Changing a nanobody against a DUF4186 domain-containing protein

A methionine sat one step from the end of the target's chain, its long, oily side chain resting against the flank of a nanobody. The target was a DUF4186 domain-containing protein, and the nanobody, a single antibody domain, met its mostly helical surface with both its binding loops (the CDRs) and the framework that supports them. Every structure and every shift in binding described here was computed, and none was checked by experiment.

The target sequence: MSDYRKYKEIYKKLIKSKFRAKFQLNKQNKEYINDKGIDKIQTHAFEFLNTRIKPDFIKNDGKQTYMKGHPVFIAQHATATCCRECIEKWHDFPKNRELNDKEIEYLVGPIMFWINIQMMD

The starting binder: EVQLVESGGGLVQPGGSLRLSCAASGFSIKDHRVSWVRQAPGKGLEWIGRIGKDGSKWYNPSLKSLVTISRDNSKNTLYLQMNSLRAEDTATYYCARIGKKKRYILYWGQGTTVTVSS

Co-folded model of the target and the binder:
């Protein structure tokens, strides 16, 4: 399956969830993305996942990602990449070990796909 | 049935220009926001810009100097004019829209491939 088809299928599942479907980028979020550029936003996504999500022991699991602020935080909630519990449930990566680099690369995919869909709106 | 069909891709030399077309059917292009996006080999998606119902245009700032979006409502067709092309502009280019009320409905074309090489 091509990369965009894989992300499209995940997106379809996520938008069926009432909780996940409610997240949207507002005008201010979109202006921030335009100002920084989409490549920089992807870099931020890698940084946030590597520092906040990757470790095998996480204080306050389930509260790792803010509900507002940076557009990536909003995208993480929309794509169930916001905490290890959500990642295990929606993306099948076990919560009781450190994520590897390939898993981090994988999780950035849905985040960036969701952000690009929001920019189309 | 809603369809979007991109065309006009091909091989172009660096510094060259190319106009891509997106023929729409099953809806009137004047009644929807329609976007261009691209995907370079081995890279993620990159949105290019959109044209709104009133004709207003919004561009990715990193591409703004290189691209112009336009449409011809009588032909139900969206265009992407690209100028001063560089090797990094090599990608598959898509036009796309999402559903108004049902955002889970996502309409994409097949894509048209642009290769920028000397």
């Amino acid at each position: 399956m091509s990369d965009y088809r894989k992300y499209k299928e995940i997106y379809k599942k996520l938008i069926k969830s009432k909780f996940r479907a409610k997240f949207q980028l507002n005008k201010q979020n979109k202006e921030y993305i335009n100002d920084k550029g989409i490549d920089k936003i992807q870099t931020h996504a890698f940084e946030f996942l590597n520092t906040r999500i990757k470790p095998d022991f996480i204080k306050n699991d389930g509260k790792q990602t803010y509900m507002k602020g940076h557009p990536v935080f909003i995208a993480q909630h929309a794509t169930a990449t916001c905490c290890r519990e959500c990642i295990e449930k929606w993306h099948d990566f076990p919560k009781n070990r450190e994520l590897n680099d390939k898993e981090i690369e994988y999780l950035v995919g849905p985040i960036m796909f969701w952000i690009n869909i929001q920019m189309m709106d | 049935e809603v369809q979007l069909v991109e065309s006009g891709g091909g091989l172009v030399q660096p510094g060259g220009s190319l106009r891509l077309s997106c023929a729409a059917s099953g809806f009137s292009i004047k009644d929807h926001r329609v976007s261009w996006v691209r995907q370079a080999p081995g890279k993620g998606l990159e949105w290019i810009g959109r044209i709104g119902k009133d004709g207003s245009k919004w561009y990715n700032p990193s591409l703004k100097s290189l691209v112009t979006i336009s449409r011809d409502n009588s032909k139900n067709t969206l265009y992407l004019q690209m100028n001063s092309l560089r090797a990094e502009d090599t990608a598959t280019y898509y036009c796309a829209r999402i559903g108004k009320k049902k955002r889970y409905i996502l309409y994409w074309g097949q894509g048209t491939t642009v290769t920028v090489s000397s």

Numbering runs sequentially along each chain, with no antibody scheme. That methionine was target M120, followed by the acidic D121. Each variant was built on the working design, meaning the best one so far.

The first variant made the change R33->M in CDR1, where the binder's arginine formed a salt bridge with target D121. With methionine present, the binder's hold was predicted to loosen. The variant could not be placed reliably on the target. Losing the positive charge opposite D121 was a plausible cause, and the arginine stayed.

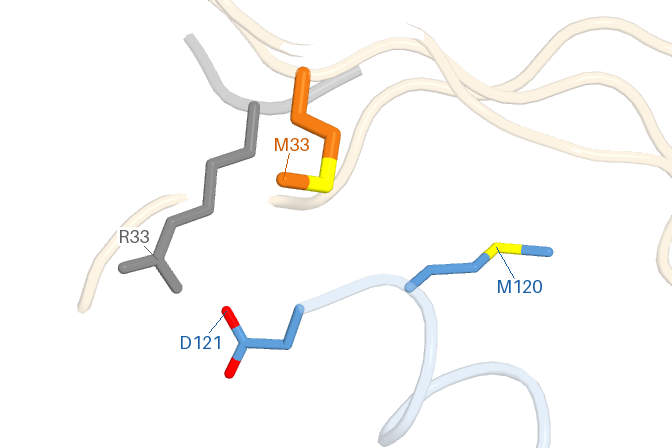
R33->M beside target M120 and D121, with the old side chain gray, the new one orange and target residues blue. In every panel, a dashed line is a polar contact in that particular model; only those that persist from model to model count as bonds in the text.

Y104->N replaced a CDR3 tyrosine that lay against target I15. Swapped into the working design, it boosted predicted binding and was carried forward. The asparagine only grazed target Y11 and I15, so the contacts did not explain the gain. Perhaps a smaller residue let the loop settle more comfortably.

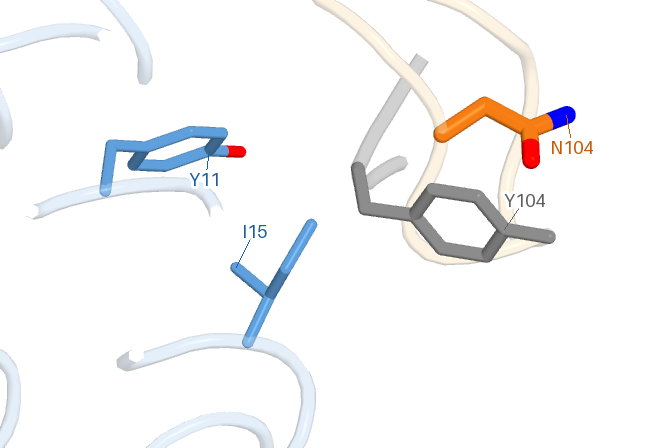
Y104->N beside target Y11 and I15.

Next came R33->Y/R103->V. Binder R33 now made both a salt bridge and a hydrogen bond with target D121, while R103 in CDR3 had no stable partner. Following these changes, the modelled complex showed impaired binding, and the pair was dropped. No dependable arrangement emerged. Both changes removed a positive charge near an acidic chain end, but their effects could not be separated.

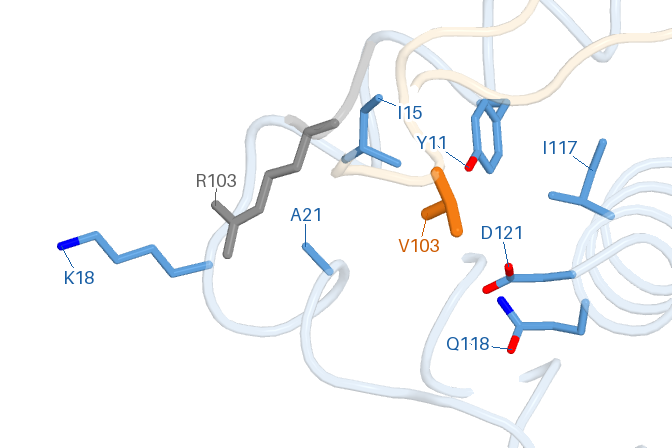
R103->V, laid onto the earlier design's pose, with target residues including Y11, I15, A21 and D121.

R50->K/N104->R altered two lightly engaged binder residues: R50 in CDR2 brushed target M119, M120 and D121, and N104 brushed Y11 and I15. In the prediction, the pair seemed binding-neutral, and it was not kept. K50 lay against target D121 and hydrogen-bonded to its backbone. R104 formed a salt bridge with D121 and hydrogen bonds with target Y11 and Q24, and binder Q39 reached target Y4. However, K50 also came close to target K30, and repulsion between the two may have offset the gains.

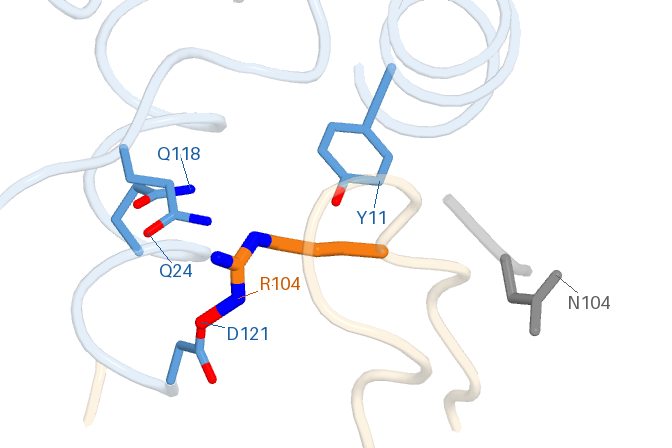
N104->R, with the old binder laid onto the new pose, near target Y11, Q24, Q118 and D121.

In S35->R/I98->W, the old residues, from CDR1 and CDR3 respectively, both rested on target M120. With these changes, affinity was expected to fall sharply, and neither was retained. The model found no convincing fit. Both replacements were much larger and probably crowded the space the methionine occupied, though either could have been responsible.

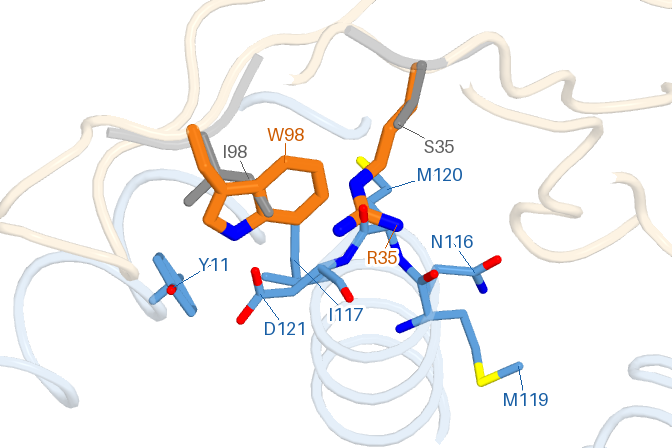
S35->R/I98->W, laid onto the earlier design's pose, near target I117, M119, M120 and D121.

I98->K changed only that isoleucine, the CDR3 neighbor of target M120. It appeared to leave computed affinity where it was, so I98 remained. The lysine formed a salt bridge with target D121, as did binder R103, and binder W108 gained contact with target K8. Giving up a nonpolar contact for charge pairs may have been an even trade, since charged groups must shed some water to meet.

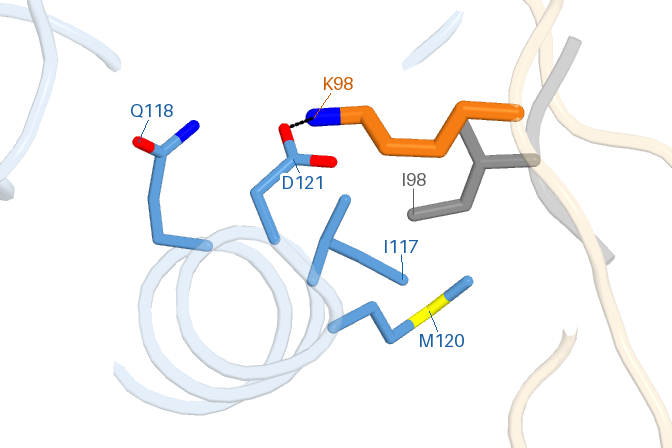
I98->K beside target I117, Q118, M120 and D121.

S35->Y/I98->V returned to the same two binder residues around target M120. With both changes in place, the predicted hold loosened greatly, and the variant was set aside. There was no trustworthy structure to inspect. Valine is only a little smaller than isoleucine, while tyrosine is far larger than serine, so crowding at position 35 was the likelier explanation, though an unproven one.

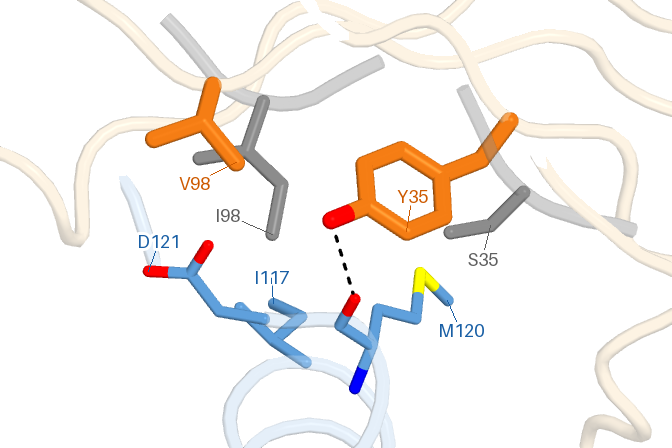
S35->Y/I98->V beside target I117, M120 and D121.

A96->V enlarged an alanine at the base of CDR3 that also touched target M120. Introduced into the working design, it did not appreciably alter predicted binding, and the alanine stayed. The valine only skimmed M120, suggesting that the extra methyl groups were accommodated without adding useful packing.

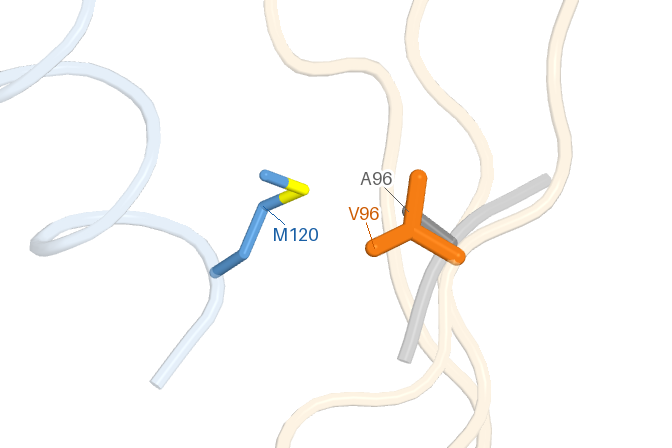
A96->V beside target M120.

The next variant was R50->N/L106->Y. Binder R50 lightly touched the end of the target's chain, while L106 in CDR3 nestled against target F113 and I117 and made a backbone hydrogen bond with K8. After these changes, computed binding was severely impaired, and the pair was discarded. The binder's position was left uncertain. A rigid ring may have fitted poorly where leucine had sat, although this variant could not assign the loss to either change.

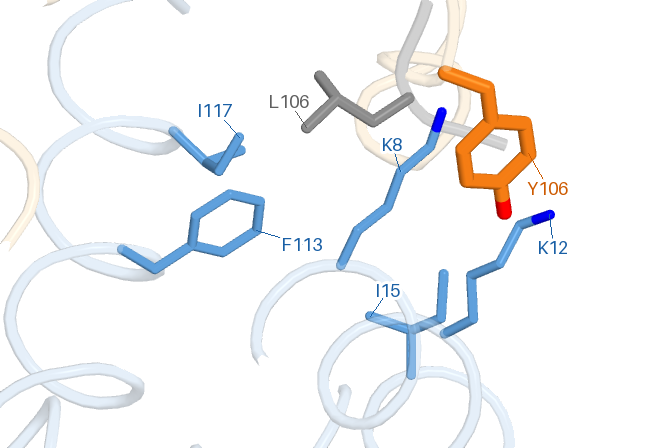
L106->Y among target K8, K12, I15, F113 and I117.

R33->S/L106->A shortened the binder arginine paired with target D121 and the leucine lying on target F113 and I117. The pair seemed to hurt predicted binding badly and went no further. No clear binding mode was found. Serine could not replace the charge, and alanine offered little nonpolar surface, so either or both may have mattered.

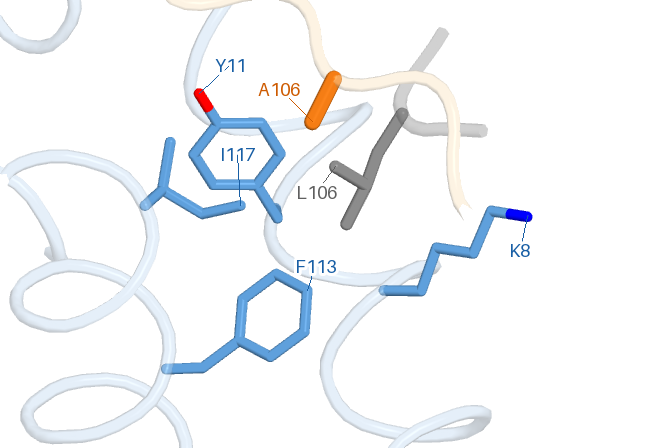
L106->A beside target K8, Y11, F113 and I117.

R103->K/L106->Y changed a CDR3 arginine that lacked a lasting contact, along with the leucine on target F113 and I117. In this case affinity was expected to decrease steeply, and the working design stood. Again the complex could not be modelled with confidence. Tyrosine at 106 had now appeared in two large losses with different companions, which strengthened the suspicion that it was too bulky.

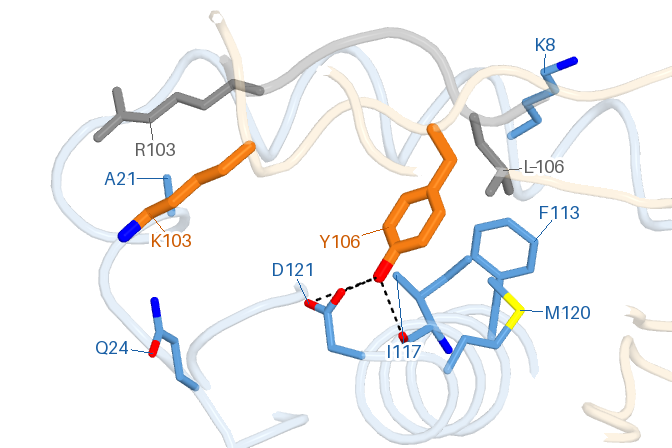
R103->K/L106->Y with target residues including K8, F113, I117 and D121.

I98->K/L106->D put charges in place of the binder isoleucine on target M120 and the leucine on target F113 and I117. This appeared to leave computed affinity far lower, and it was not adopted. No reliable contacts could be read, but I98->K alone had been neutral, which pointed to the aspartate. Burying a carboxylate against nonpolar side chains is usually costly.

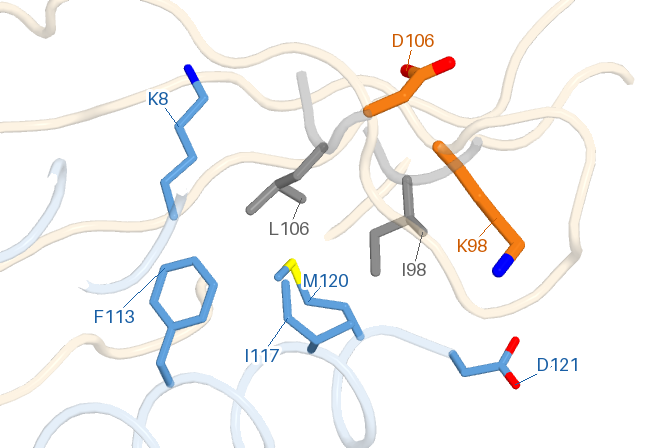
I98->K/L106->D beside target K8, F113, I117, M120 and D121.

A96->M put a long, flexible side chain in place of the binder alanine next to target M120. With it present, the modelled hold loosened, so A96 was retained. The new methionine reached target I117 as well as M120, and binder W108 picked up target K8, but binder L45 lost its packing against target N116. The added bulk may have shifted the framework out of its preferred seat.

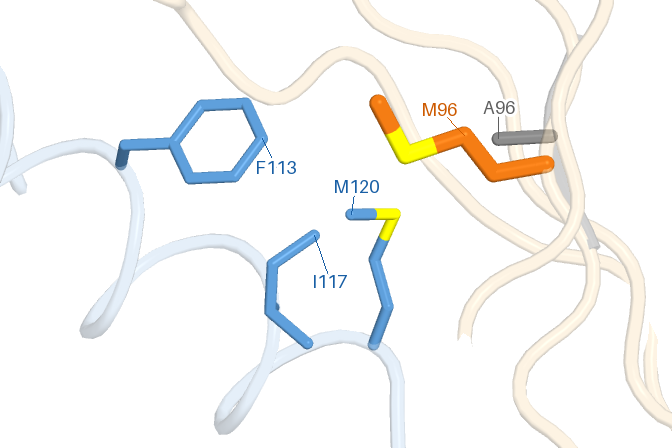
A96->M beside target F113, I117 and M120.

S35->R/I98->Y again replaced the binder serine and isoleucine flanking target M120. Placed in the working design, the changes strongly impaired predicted binding and were dropped. The variant had no well-defined position on the target. Every variant with a large residue at 35 had fared very poorly, whether 98 grew or shrank, consistent with a tight space around M120.

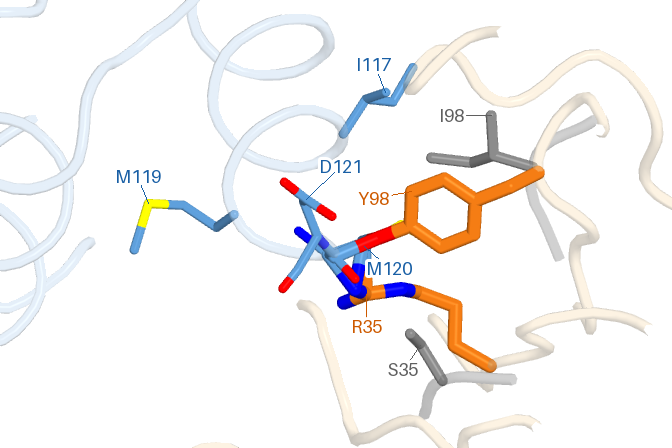
S35->R/I98->Y beside target I117, M119, M120 and D121.

R33->Y was then tried alone, replacing the binder arginine that held target D121 by a salt bridge and a hydrogen bond to its backbone. Following the change, the complex showed much weaker predicted binding, and R33 stayed. No credible arrangement was found, but the result fitted a need for positive charge here. Why the loss had been milder alongside R103->V was unclear.

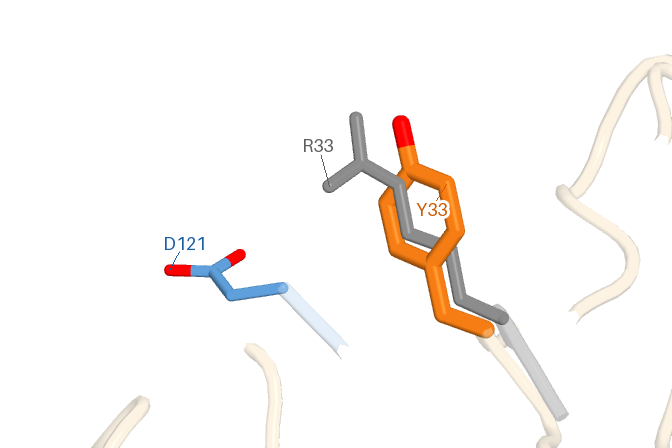
R33->Y beside target D121.

R33->K/L106->V changed that same partner of target D121, together with the binder leucine that touched target K8, F113 and I117. The pair seemed to help predicted binding, and both changes joined the working design. K33 kept the salt bridge and lay against D121, while V106 retained only the contact with I117. Elsewhere, binder Q39 met target Y4, binder W47 settled against target N116, and binder R103 paired with D121. Slightly smaller side chains of the same chemistry may have allowed a closer fit, though neither change could be credited alone.

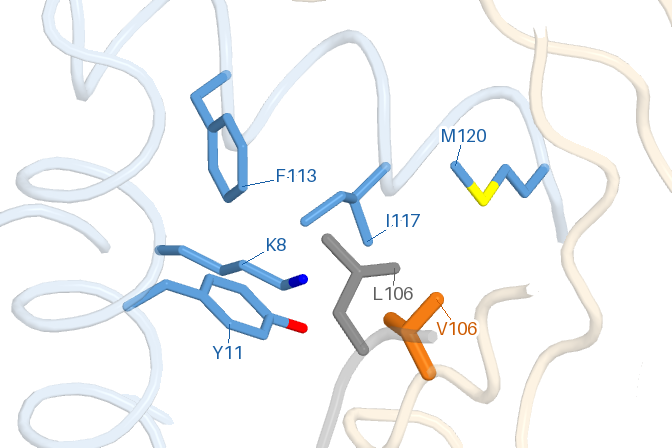
L106->V among target K8, Y11, F113, I117 and M120.

In R50->N/I105->M, binder R50 had been hydrogen-bonding to the backbone of target M119, and I105 in CDR3 had just reached target I15. With these changes, affinity was expected to increase, and both were carried forward. N50 kept the hydrogen bond and added contact with target M120, whereas M105 found no consistent partner. Binder W47 gained a hydrogen bond to the M119 backbone, and binder W108 lost contact with M120. The shorter asparagine may have let the target's helix sit closer, but an indirect effect of M105 could not be excluded.

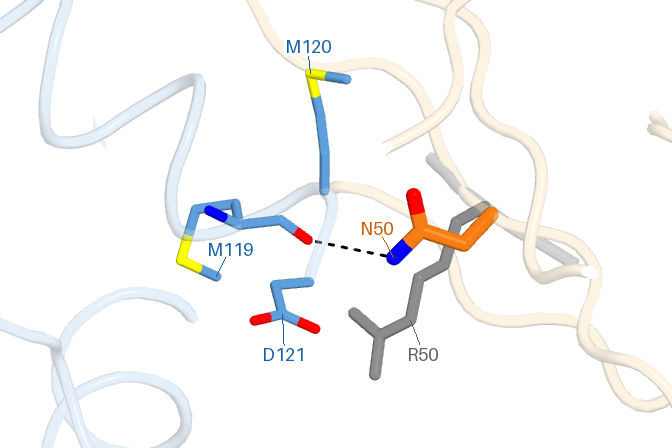
R50->N beside target M119, M120 and D121.

The best design overall therefore carried R33->K/R50->N/Y104->N/I105->M/L106->V. It was predicted to bind far better than the start, with moderate confidence in the modelled interface.

Its sequence: EVQLVESGGGLVQPGGSLRLSCAASGFSIKDHKVSWVRQAPGKGLEWIGNIGKDGSKWYNPSLKSLVTISRDNSKNTLYLQMNSLRAEDTATYYCARIGKKKRNMVYWGQGTTVTVSS

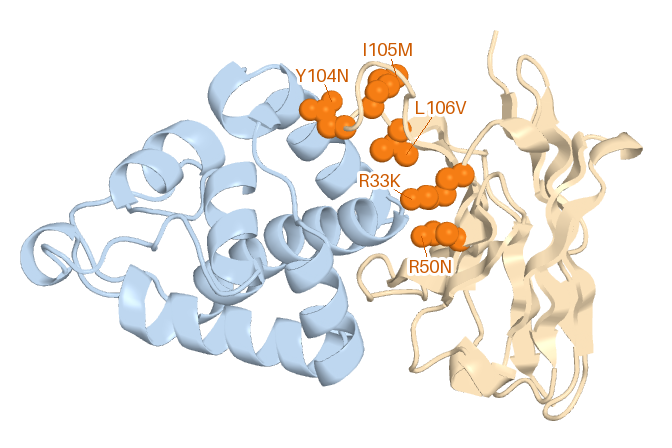
The final complex, with the target pale blue, the binder pale orange and the side chains that differ from the start as orange spheres.

The predictions favored a binder that cradled target M120 without crowding it. Binder S35, V37, W47, N50, A96 and I98 lined that cradle, with W47 and N50 also hydrogen-bonding to the backbone of target M119. The framework carried much of the remaining interface: L45 and W108 lay against target Y4 and F113, Q39 and Y94 also met Y4, and L45 and W47 made backbone hydrogen bonds with target N116. These framework positions were never varied, so their importance was inferred from contacts alone.

In the loops, the predictions favored a positive side chain at binder 33, facing target D121, although R103 supplied the salt bridge in the final model. They also favored a medium-sized aliphatic residue at 106 against target I117, and asparagine over tyrosine at 104, where it ended up touching target I15 and hydrogen-bonding with Y11 and A21. They argued against an uncharged residue at 33 and a long one at 96. On the evidence of paired changes, they also argued against bulk at 35 and an aromatic, acidic or very small residue at 106.